Biochemist: The target is a DUF1801 domain-containing protein from Ornithinimicrobium, or possibly one domain of it.

Its sequence is: MAQEETLSAAEKKAVRERARELKASQKKEKLEQALFAAIEEMPETEQKIARKVHEIVTRVAPQLTAKTWYGMPAYANENGKVVVYFQGASKFEARYSTIGFDEAAQLDEGSMWPTSWALTKLTAADAKRVAGLVRRATGEE

The starting design, a 75-residue minibinder, is: NLEKKMEIIKKMFGGNFDDDDDDDDDDDAELAKIVKDLLVGPSDRSIRKFKKFMRRLPPTLQRFFYRQVKKLKKQ

Backbone model:
Amino acid sequence: MAQEETLSAAEKKAVRERARELKASQKKEKLEQALFAAIEEMPETEQKIARKVHEIVTRVAPQLTAKTWYGMPAYANENGKVVVYFQGASKFEARYSTIGFDEAAQLDEGSMWPTSWALTKLTAADAKRVAGLVRRATGEE
Amino acid sequence: NLEKKMEIIKKMFGGNFDDDDDDDDDDDAELAKIVKDLLVGPSDRSIRKFKKFMRRLPPTLQRFFYRQVKKLKKQ
Repeated sequence: MAQEETLSAAEKKAVRERARELKASQKKEKLEQALFAAIEEMPETEQKIARKVHEIVTRVAPQLTAKTWYGMPAYANENGKVVVYFQGASKFEARYSTIGFDEAAQLDEGSMWPTSWALTKLTAADAKRVAGLVRRATGEE
Repeated sequence: NLEKKMEIIKKMFGGNFDDDDDDDDDDDAELAKIVKDLLVGPSDRSIRKFKKFMRRLPPTLQRFFYRQVKKLKKQ
């Protein structure tokens, strides 16, 4: 008789939870790999900006899940809603790249606030500004 | 041809989504289906679904996808 056939209800639940955690971890890694693939398709100058944005977001808001959204790097909350995204100029046929915040971003301030910014490069001052915006967007101020 | 148009659509949306994997809603897959239905059978309903979906996107994405659908219809 196999010992595993005598597992308690609590033990079976723990096994199912562990399996669920492993599957979620594998899916998260796959989504992140797709994000990096999307960055690799960009021209070099856009790649540099996108990698810096990725560095900032994953450092400042590690709770967000890195993924792709309509073929661009994006970062979603636990409900699967995109908070911040990077829209590369070349793929989306635009004059400039954009860092944008979607409706889940908590940037509300008074009766009017910006939700997206044009980027042609990312200076150290710009990186600090982006980090501050990401903190606010996730409710950290 | 439709098959070539679907390949272009898949590439626009990041290309490698699994159609049977996900237990969650997939915005990319939903839009791809709406665009397919619009190209195969344009109707008041399919046009309305497309416009309704577009209103949920950032404006620069809206402009981009309207442009792509227009290009695909001309092929």

Where does the binder sit?

Structural biologist: All structures and binding effects here are predicted by computation, not measured in a laboratory. The site centres on target Tyr70, which meets binder Phe13, Asp27, Asp28, Leu31, Phe53, Leu57 and Phe65. The binder's fourth helix runs past target Met72, Gln87, Phe92 and Glu93. Each trial mutates the parent sequence, meaning the best binder so far.

Biochemist: What happens with Met12Thr and Pro58Val together?

Structural biologist: Met12 grazes target Tyr70, Gly71 and Lys91, while Pro58, in a loop, rests against target Trp69 and Tyr85. The pair is predicted to weaken binding. Thr12 stays marginal, Val58 only brushes Tyr85, and binder Phe13 leaves Tyr70. Proline's ring may fit the aromatic surface better, though either mutation could be responsible.

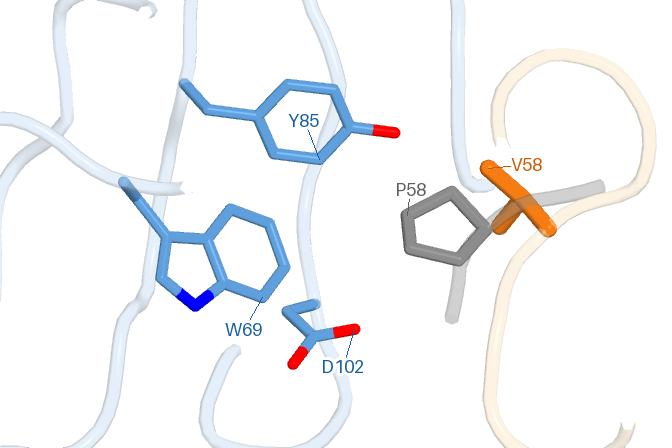
Pro58Val beside target Trp69, Tyr85 and Asp102, with the old side chain gray, the new one orange and target residues blue. These views use one predicted model apiece and draw its polar contacts as dashes; only those that persist from model to model count as bonds in the text.

Biochemist: What about Ala29Lys?

Structural biologist: Ala29, in the second helix, has no lasting contact with the target. Predicted binding is about the same, so the parent sequence stays. Lysine finds no partner either, which probably explains why its length and charge are tolerated.

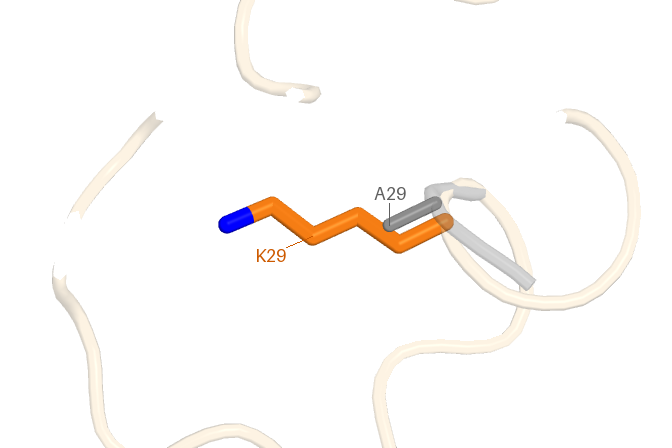
Ala29Lys, with no target residue near enough to draw.

Biochemist: And Phe65Tyr?

Structural biologist: Phe65, in the fourth helix, lies against target Tyr70. The mutation is predicted to impair binding. The binder can no longer be placed reliably, so I can only suggest that the added hydroxyl fits poorly into this hydrophobic contact.

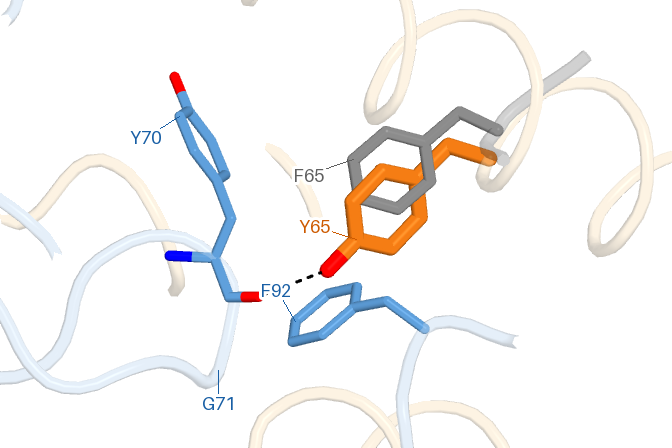
Phe65Tyr with target Tyr70, Gly71 and Phe92.

Biochemist: How does Thr60Gly fare?

Structural biologist: Thr60, in the same helix, hydrogen-bonds to target Gln87. The variant is roughly level by the score and is not kept. Glycine makes only slight contact with Gln87, so that hydrogen bond seems dispensable here.

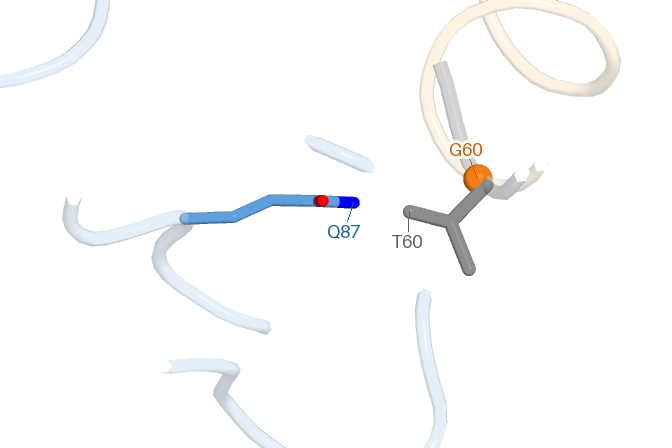
Thr60Gly with target Gln87.

Biochemist: What does Asp27Pro do?

Structural biologist: Asp27, in the second helix, hydrogen-bonds to target Trp69 and contacts Tyr70. Predicted binding is weaker. No trustworthy arrangement emerges, but proline lacks the carboxylate and can distort a helix, and either might matter.

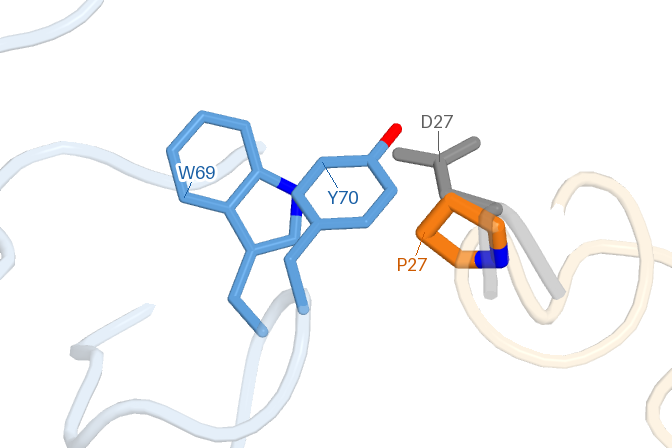
Asp27Pro with target Trp69 and Tyr70.

Biochemist: And Leu61Tyr?

Structural biologist: Leu61, in the fourth helix, nestles against target Met72 and Phe92. Tyrosine is far inferior by the score. Its placement is uncertain, though a large ring with a polar tip may simply lack room there.

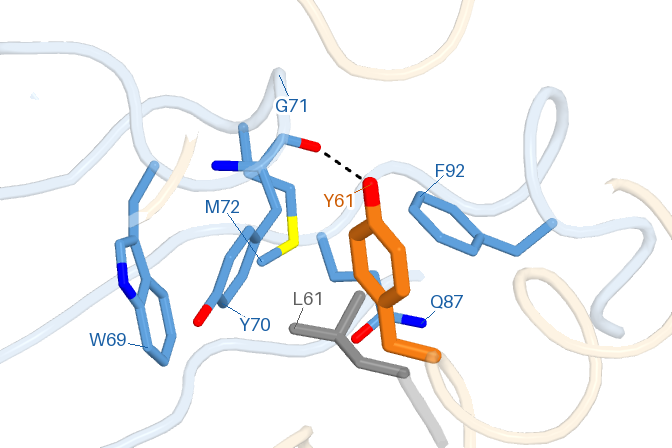
Leu61Tyr with target Trp69, Tyr70, Gly71, Met72, Gln87 and Phe92.

Biochemist: What of a trial combining Phe53Met, Leu57Phe and Arg67Gln?

Structural biologist: Phe53, in the third helix, and Leu57, in the following loop, both touch target Tyr70. Arg67 forms a salt bridge with target Glu93. Predicted binding is much weaker, and the complex is too uncertain to read. Reshaping the pocket around Tyr70 and removing a charge could both contribute.

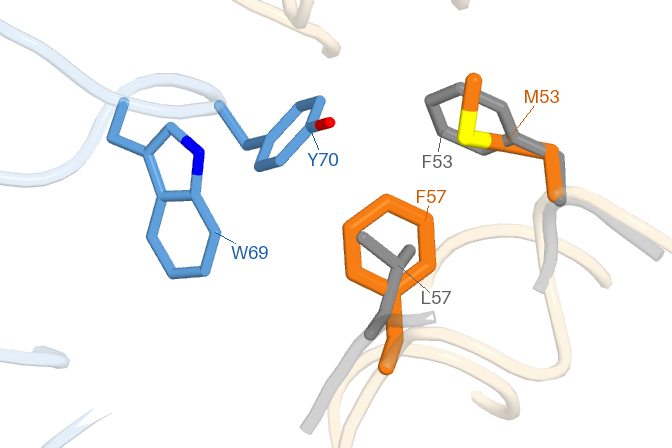
Leu57Phe and Phe53Met with target Trp69 and Tyr70.

Biochemist: What of Gly15Pro, Leu57Val and Leu61Ala?

Structural biologist: Gly15, in the loop after the first helix, has no steady partner. Leu57 touches target Tyr70, and Leu61 target Met72 and Phe92. This combination is predicted to strengthen binding and becomes the parent sequence. Pro15 reaches target Glu41, Val57 keeps Tyr70, and Ala61 keeps Phe92. Binder Thr60 adds a backbone hydrogen bond to target Gln87, although binder Phe13 and Gln68 lose contacts. Smaller side chains may let the binder settle while proline stiffens the loop, but no single mutation can take the credit.

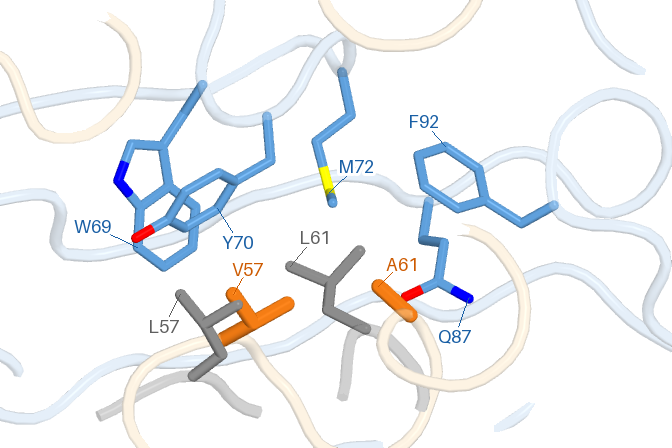
Leu61Ala and Leu57Val with target Trp69, Tyr70, Met72, Gln87 and Phe92.

Biochemist: How about Met54Leu?

Structural biologist: Met54, in the third helix, makes no persistent target contact. The variant is inferior by the score. Leucine makes none either, while binder Asp28 loses its packing against target Tyr70 and other contacts appear. The contacts give no clear explanation.

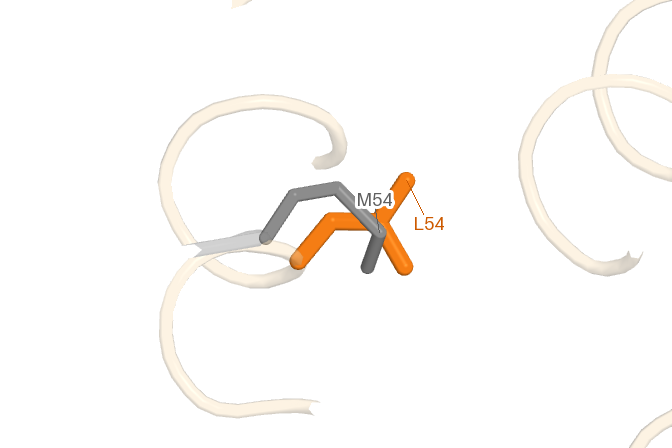
Met54Leu, with no target residue near enough to draw.

Biochemist: And Asn16Leu?

Structural biologist: Asn16, a loop residue, skims Ala34 and Ala37 on a target helix. The mutation is predicted to improve binding and is carried forward. Leu16 sits against both alanines and target Gln33, and binder Asp23 pairs with target Lys27. Alanine methyl groups offer a nonpolar patch that probably suits leucine better than an amide.

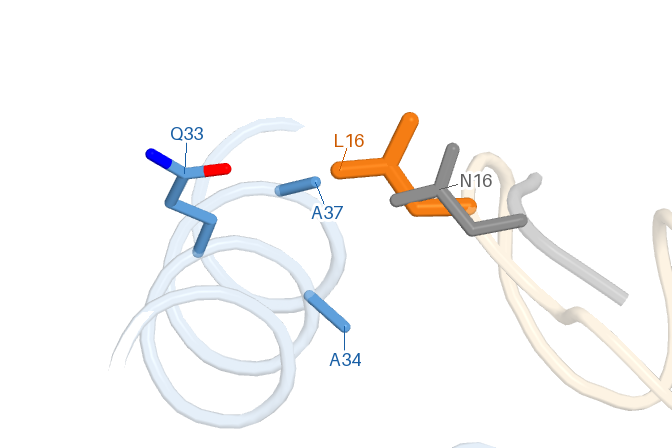
Asn16Leu with target Gln33, Ala34 and Ala37.

Biochemist: What happens with Leu31Val?

Structural biologist: Leu31, in the second helix, presses against target Tyr70. Predicted binding is far weaker. Valine still reaches Tyr70, but binder Pro15 and Leu16 lose contacts on the target helix. A shorter, beta-branched side chain may alter how the whole binder sits.

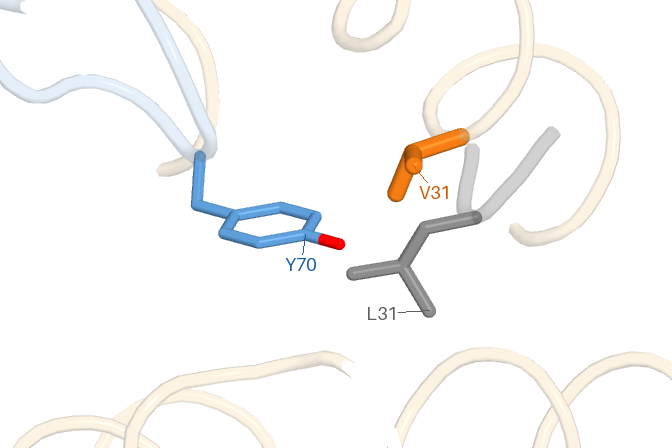
Leu31Val with target Tyr70.

Biochemist: And Asp28Val with Arg67Asn?

Structural biologist: Asp28, in the second helix, lies against target Trp69 and Tyr70 and hydrogen-bonds to the Tyr70 backbone. Arg67 pairs with target Glu93. Together the mutations are predicted to impair binding severely. Neither new residue holds a target contact, and binder Pro15 leaves target Ala37 and Glu41. Either lost polar interaction could matter.

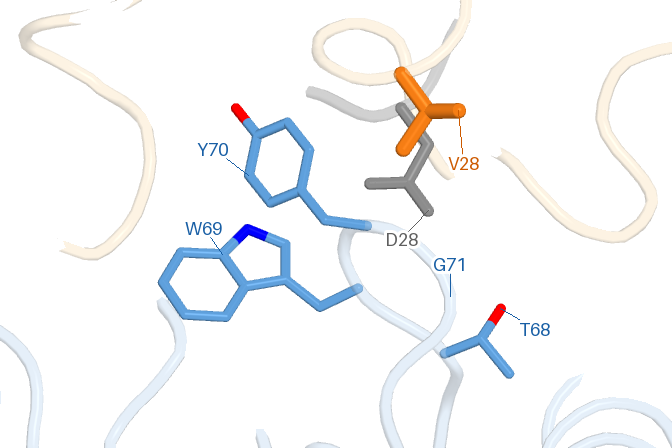
Asp28Val with target Thr68, Trp69, Tyr70 and Gly71.

Biochemist: What about Asp28Ile alone?

Structural biologist: Asp28 starts with those same contacts, and this variant is also far inferior by the score. Ile28 has no stable partner, Pro15 again leaves the target helix, and binder Thr60 picks up target Tyr85 and Thr98. Replacing the aspartate is thus enough for a large loss, perhaps because its hydrogen bond sets the binder's orientation.

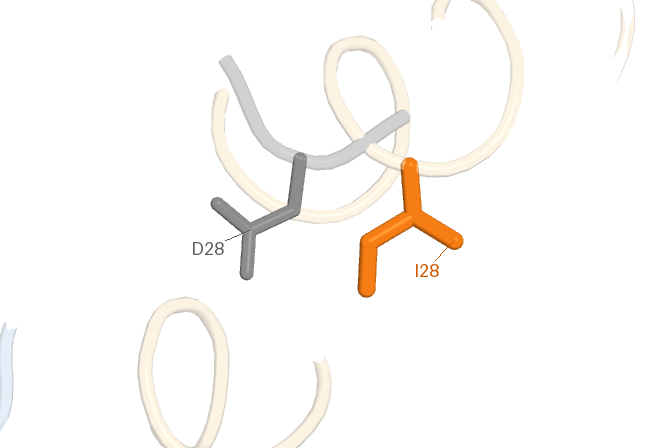
Asp28Ile, with the old binder laid onto the new pose and no target residue near enough to draw.

Biochemist: And its neighbour, with Asp27Leu?

Structural biologist: Asp27 hydrogen-bonds to target Trp69 and touches both it and Tyr70. Leucine is predicted to weaken binding greatly. It retains only Tyr70, and binder Pro15 and Leu16 lose helix contacts. Since proline also fares poorly here, the aspartate's hydrogen bond looks important.

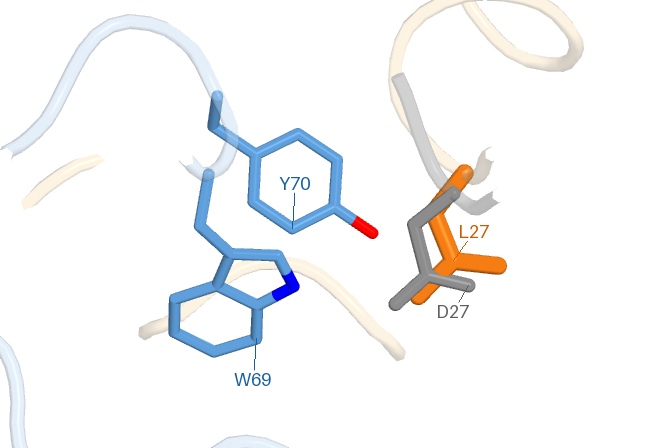
Asp27Leu with target Trp69 and Tyr70.

Biochemist: How do Asp19Pro and Val40Gly fare?

Structural biologist: Neither Asp19, in the long loop, nor Val40, in the second helix, steadily touches the target. The pair is superior by the score and joins the parent sequence. The new residues make no steady contact either. Binder Asp26 gains a salt bridge to target Lys67, while binder Asp18 and Asp23 lose theirs. Altered backbone preferences might help, but the contacts do not explain the gain.

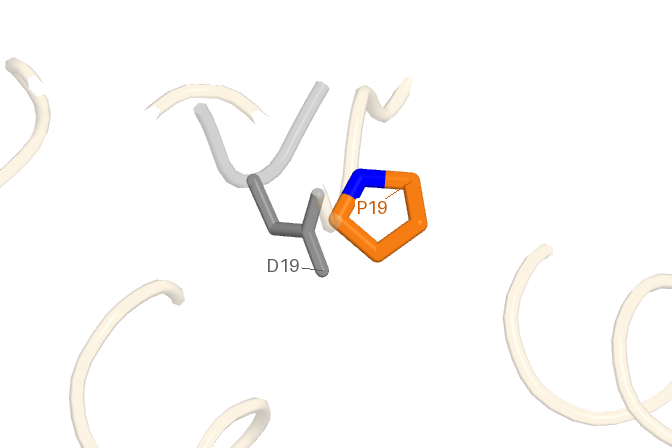
Asp19Pro, with no target residue near enough to draw.

Biochemist: What about Phe53Val with Pro58Val?

Structural biologist: Phe53 meets target Tyr70, and Pro58 now spans target Trp69, Tyr70 and Tyr85. Predicted binding is much weaker. Val53 keeps Tyr70, but Val58 merely grazes target Tyr85 and Gln87, and binder Thr60 loses its backbone hydrogen bond. Suspicion again falls on Pro58Val, although neither trial isolates it.

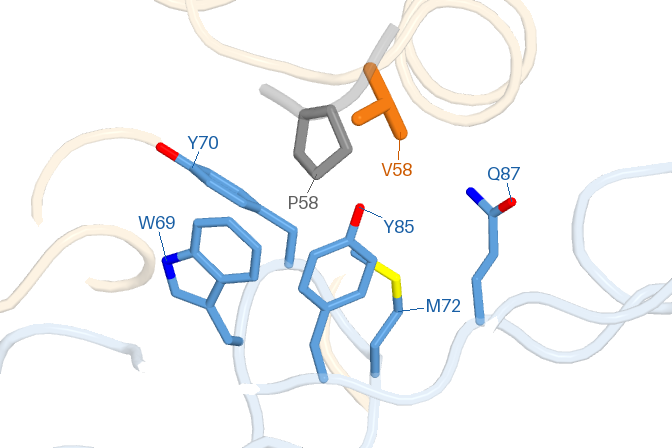
Pro58Val with target Trp69, Tyr70, Met72, Tyr85 and Gln87.

Biochemist: And Phe53His?

Structural biologist: Phe53 offers target Tyr70 a purely nonpolar ring. With histidine, predicted binding is stronger, and the mutation is kept. His53 preserves the packing and adds a hydrogen bond to Tyr70, so a polar ring plausibly suits tyrosine better. Binder Met12 also gains a backbone-to-backbone hydrogen bond with target Gly71, and binder Asp21 a salt bridge with target Lys30.

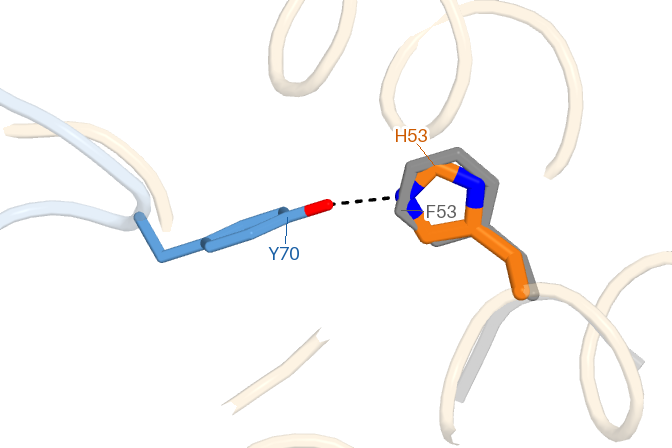
Phe53His with target Tyr70.

Biochemist: What do Met12Asp, Leu16His and His53Phe do together?

Structural biologist: Met12 and His53 make the hydrogen bonds just described, and Leu16 covers target Gln33, Ala34 and Ala37. The trio is far inferior by the score. Asp12 makes a backbone hydrogen bond to target Lys91 instead, His16 only brushes Ala37, and Phe53 touches target Tyr70 without a hydrogen bond. Removing two individually favorable residues probably contributes, while the share of Met12Asp is unknown.

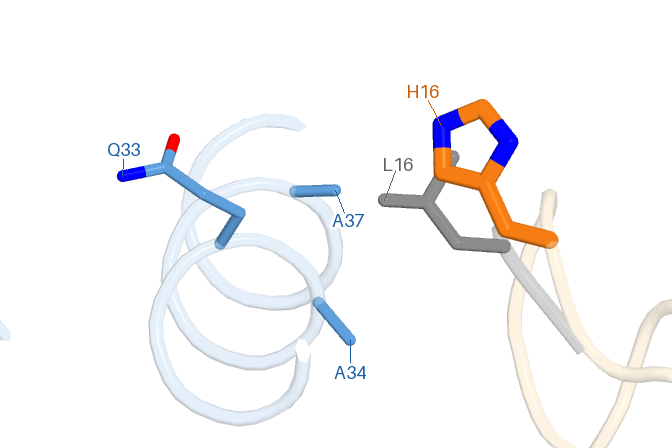
Leu16His with target Gln33, Ala34 and Ala37.

Biochemist: Which design is best overall?

Structural biologist: The one carrying Gly15Pro, Asn16Leu, Asp19Pro, Val40Gly, Phe53His, Leu57Val and Leu61Ala. It is far superior to the start by the score, and its interface is predicted with confidence.

Its sequence is: NLEKKMEIIKKMFGPLFDPDDDDDDDDDAELAKIVKDLLGGPSDRSIRKFKKHMRRVPPTAQRFFYRQVKKLKKQ

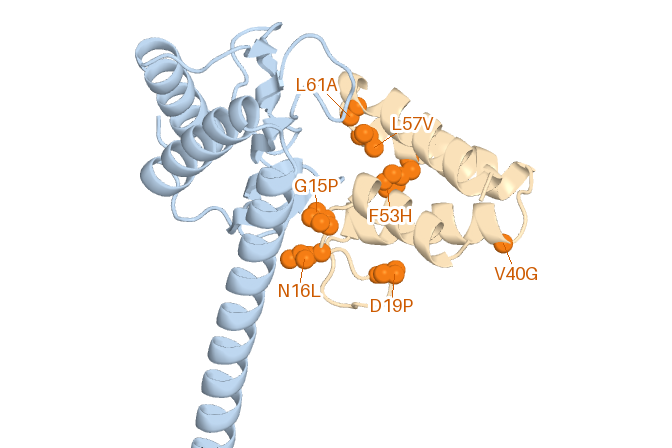
The whole final complex, with the target pale blue, the binder pale orange and side chains that differ from the start as orange spheres.

Biochemist: So what does this target want from a binder?

Structural biologist: The predictions favor surrounding target Trp69 and Tyr70 with both packing and hydrogen bonds. On the binder, that means aspartates at 27 and 28, leucine at 31, histidine at 53 and phenylalanine at 65. They also favor leucine at 16, against the alanines of the target helix.

With less certainty, because the evidence comes from combined mutations, they favor prolines at binder positions 15 and 58, compact nonpolar residues at 57 and 61, and arginine at 67 opposite target Glu93. Binder positions 29 and 60 tolerate the substitutions tried.

They argue against replacing either key aspartate with a hydrophobic residue, putting tyrosine at 61 or 65, shortening Leu31 to valine, or exchanging Met54 for leucine, even though it has no steady target contact.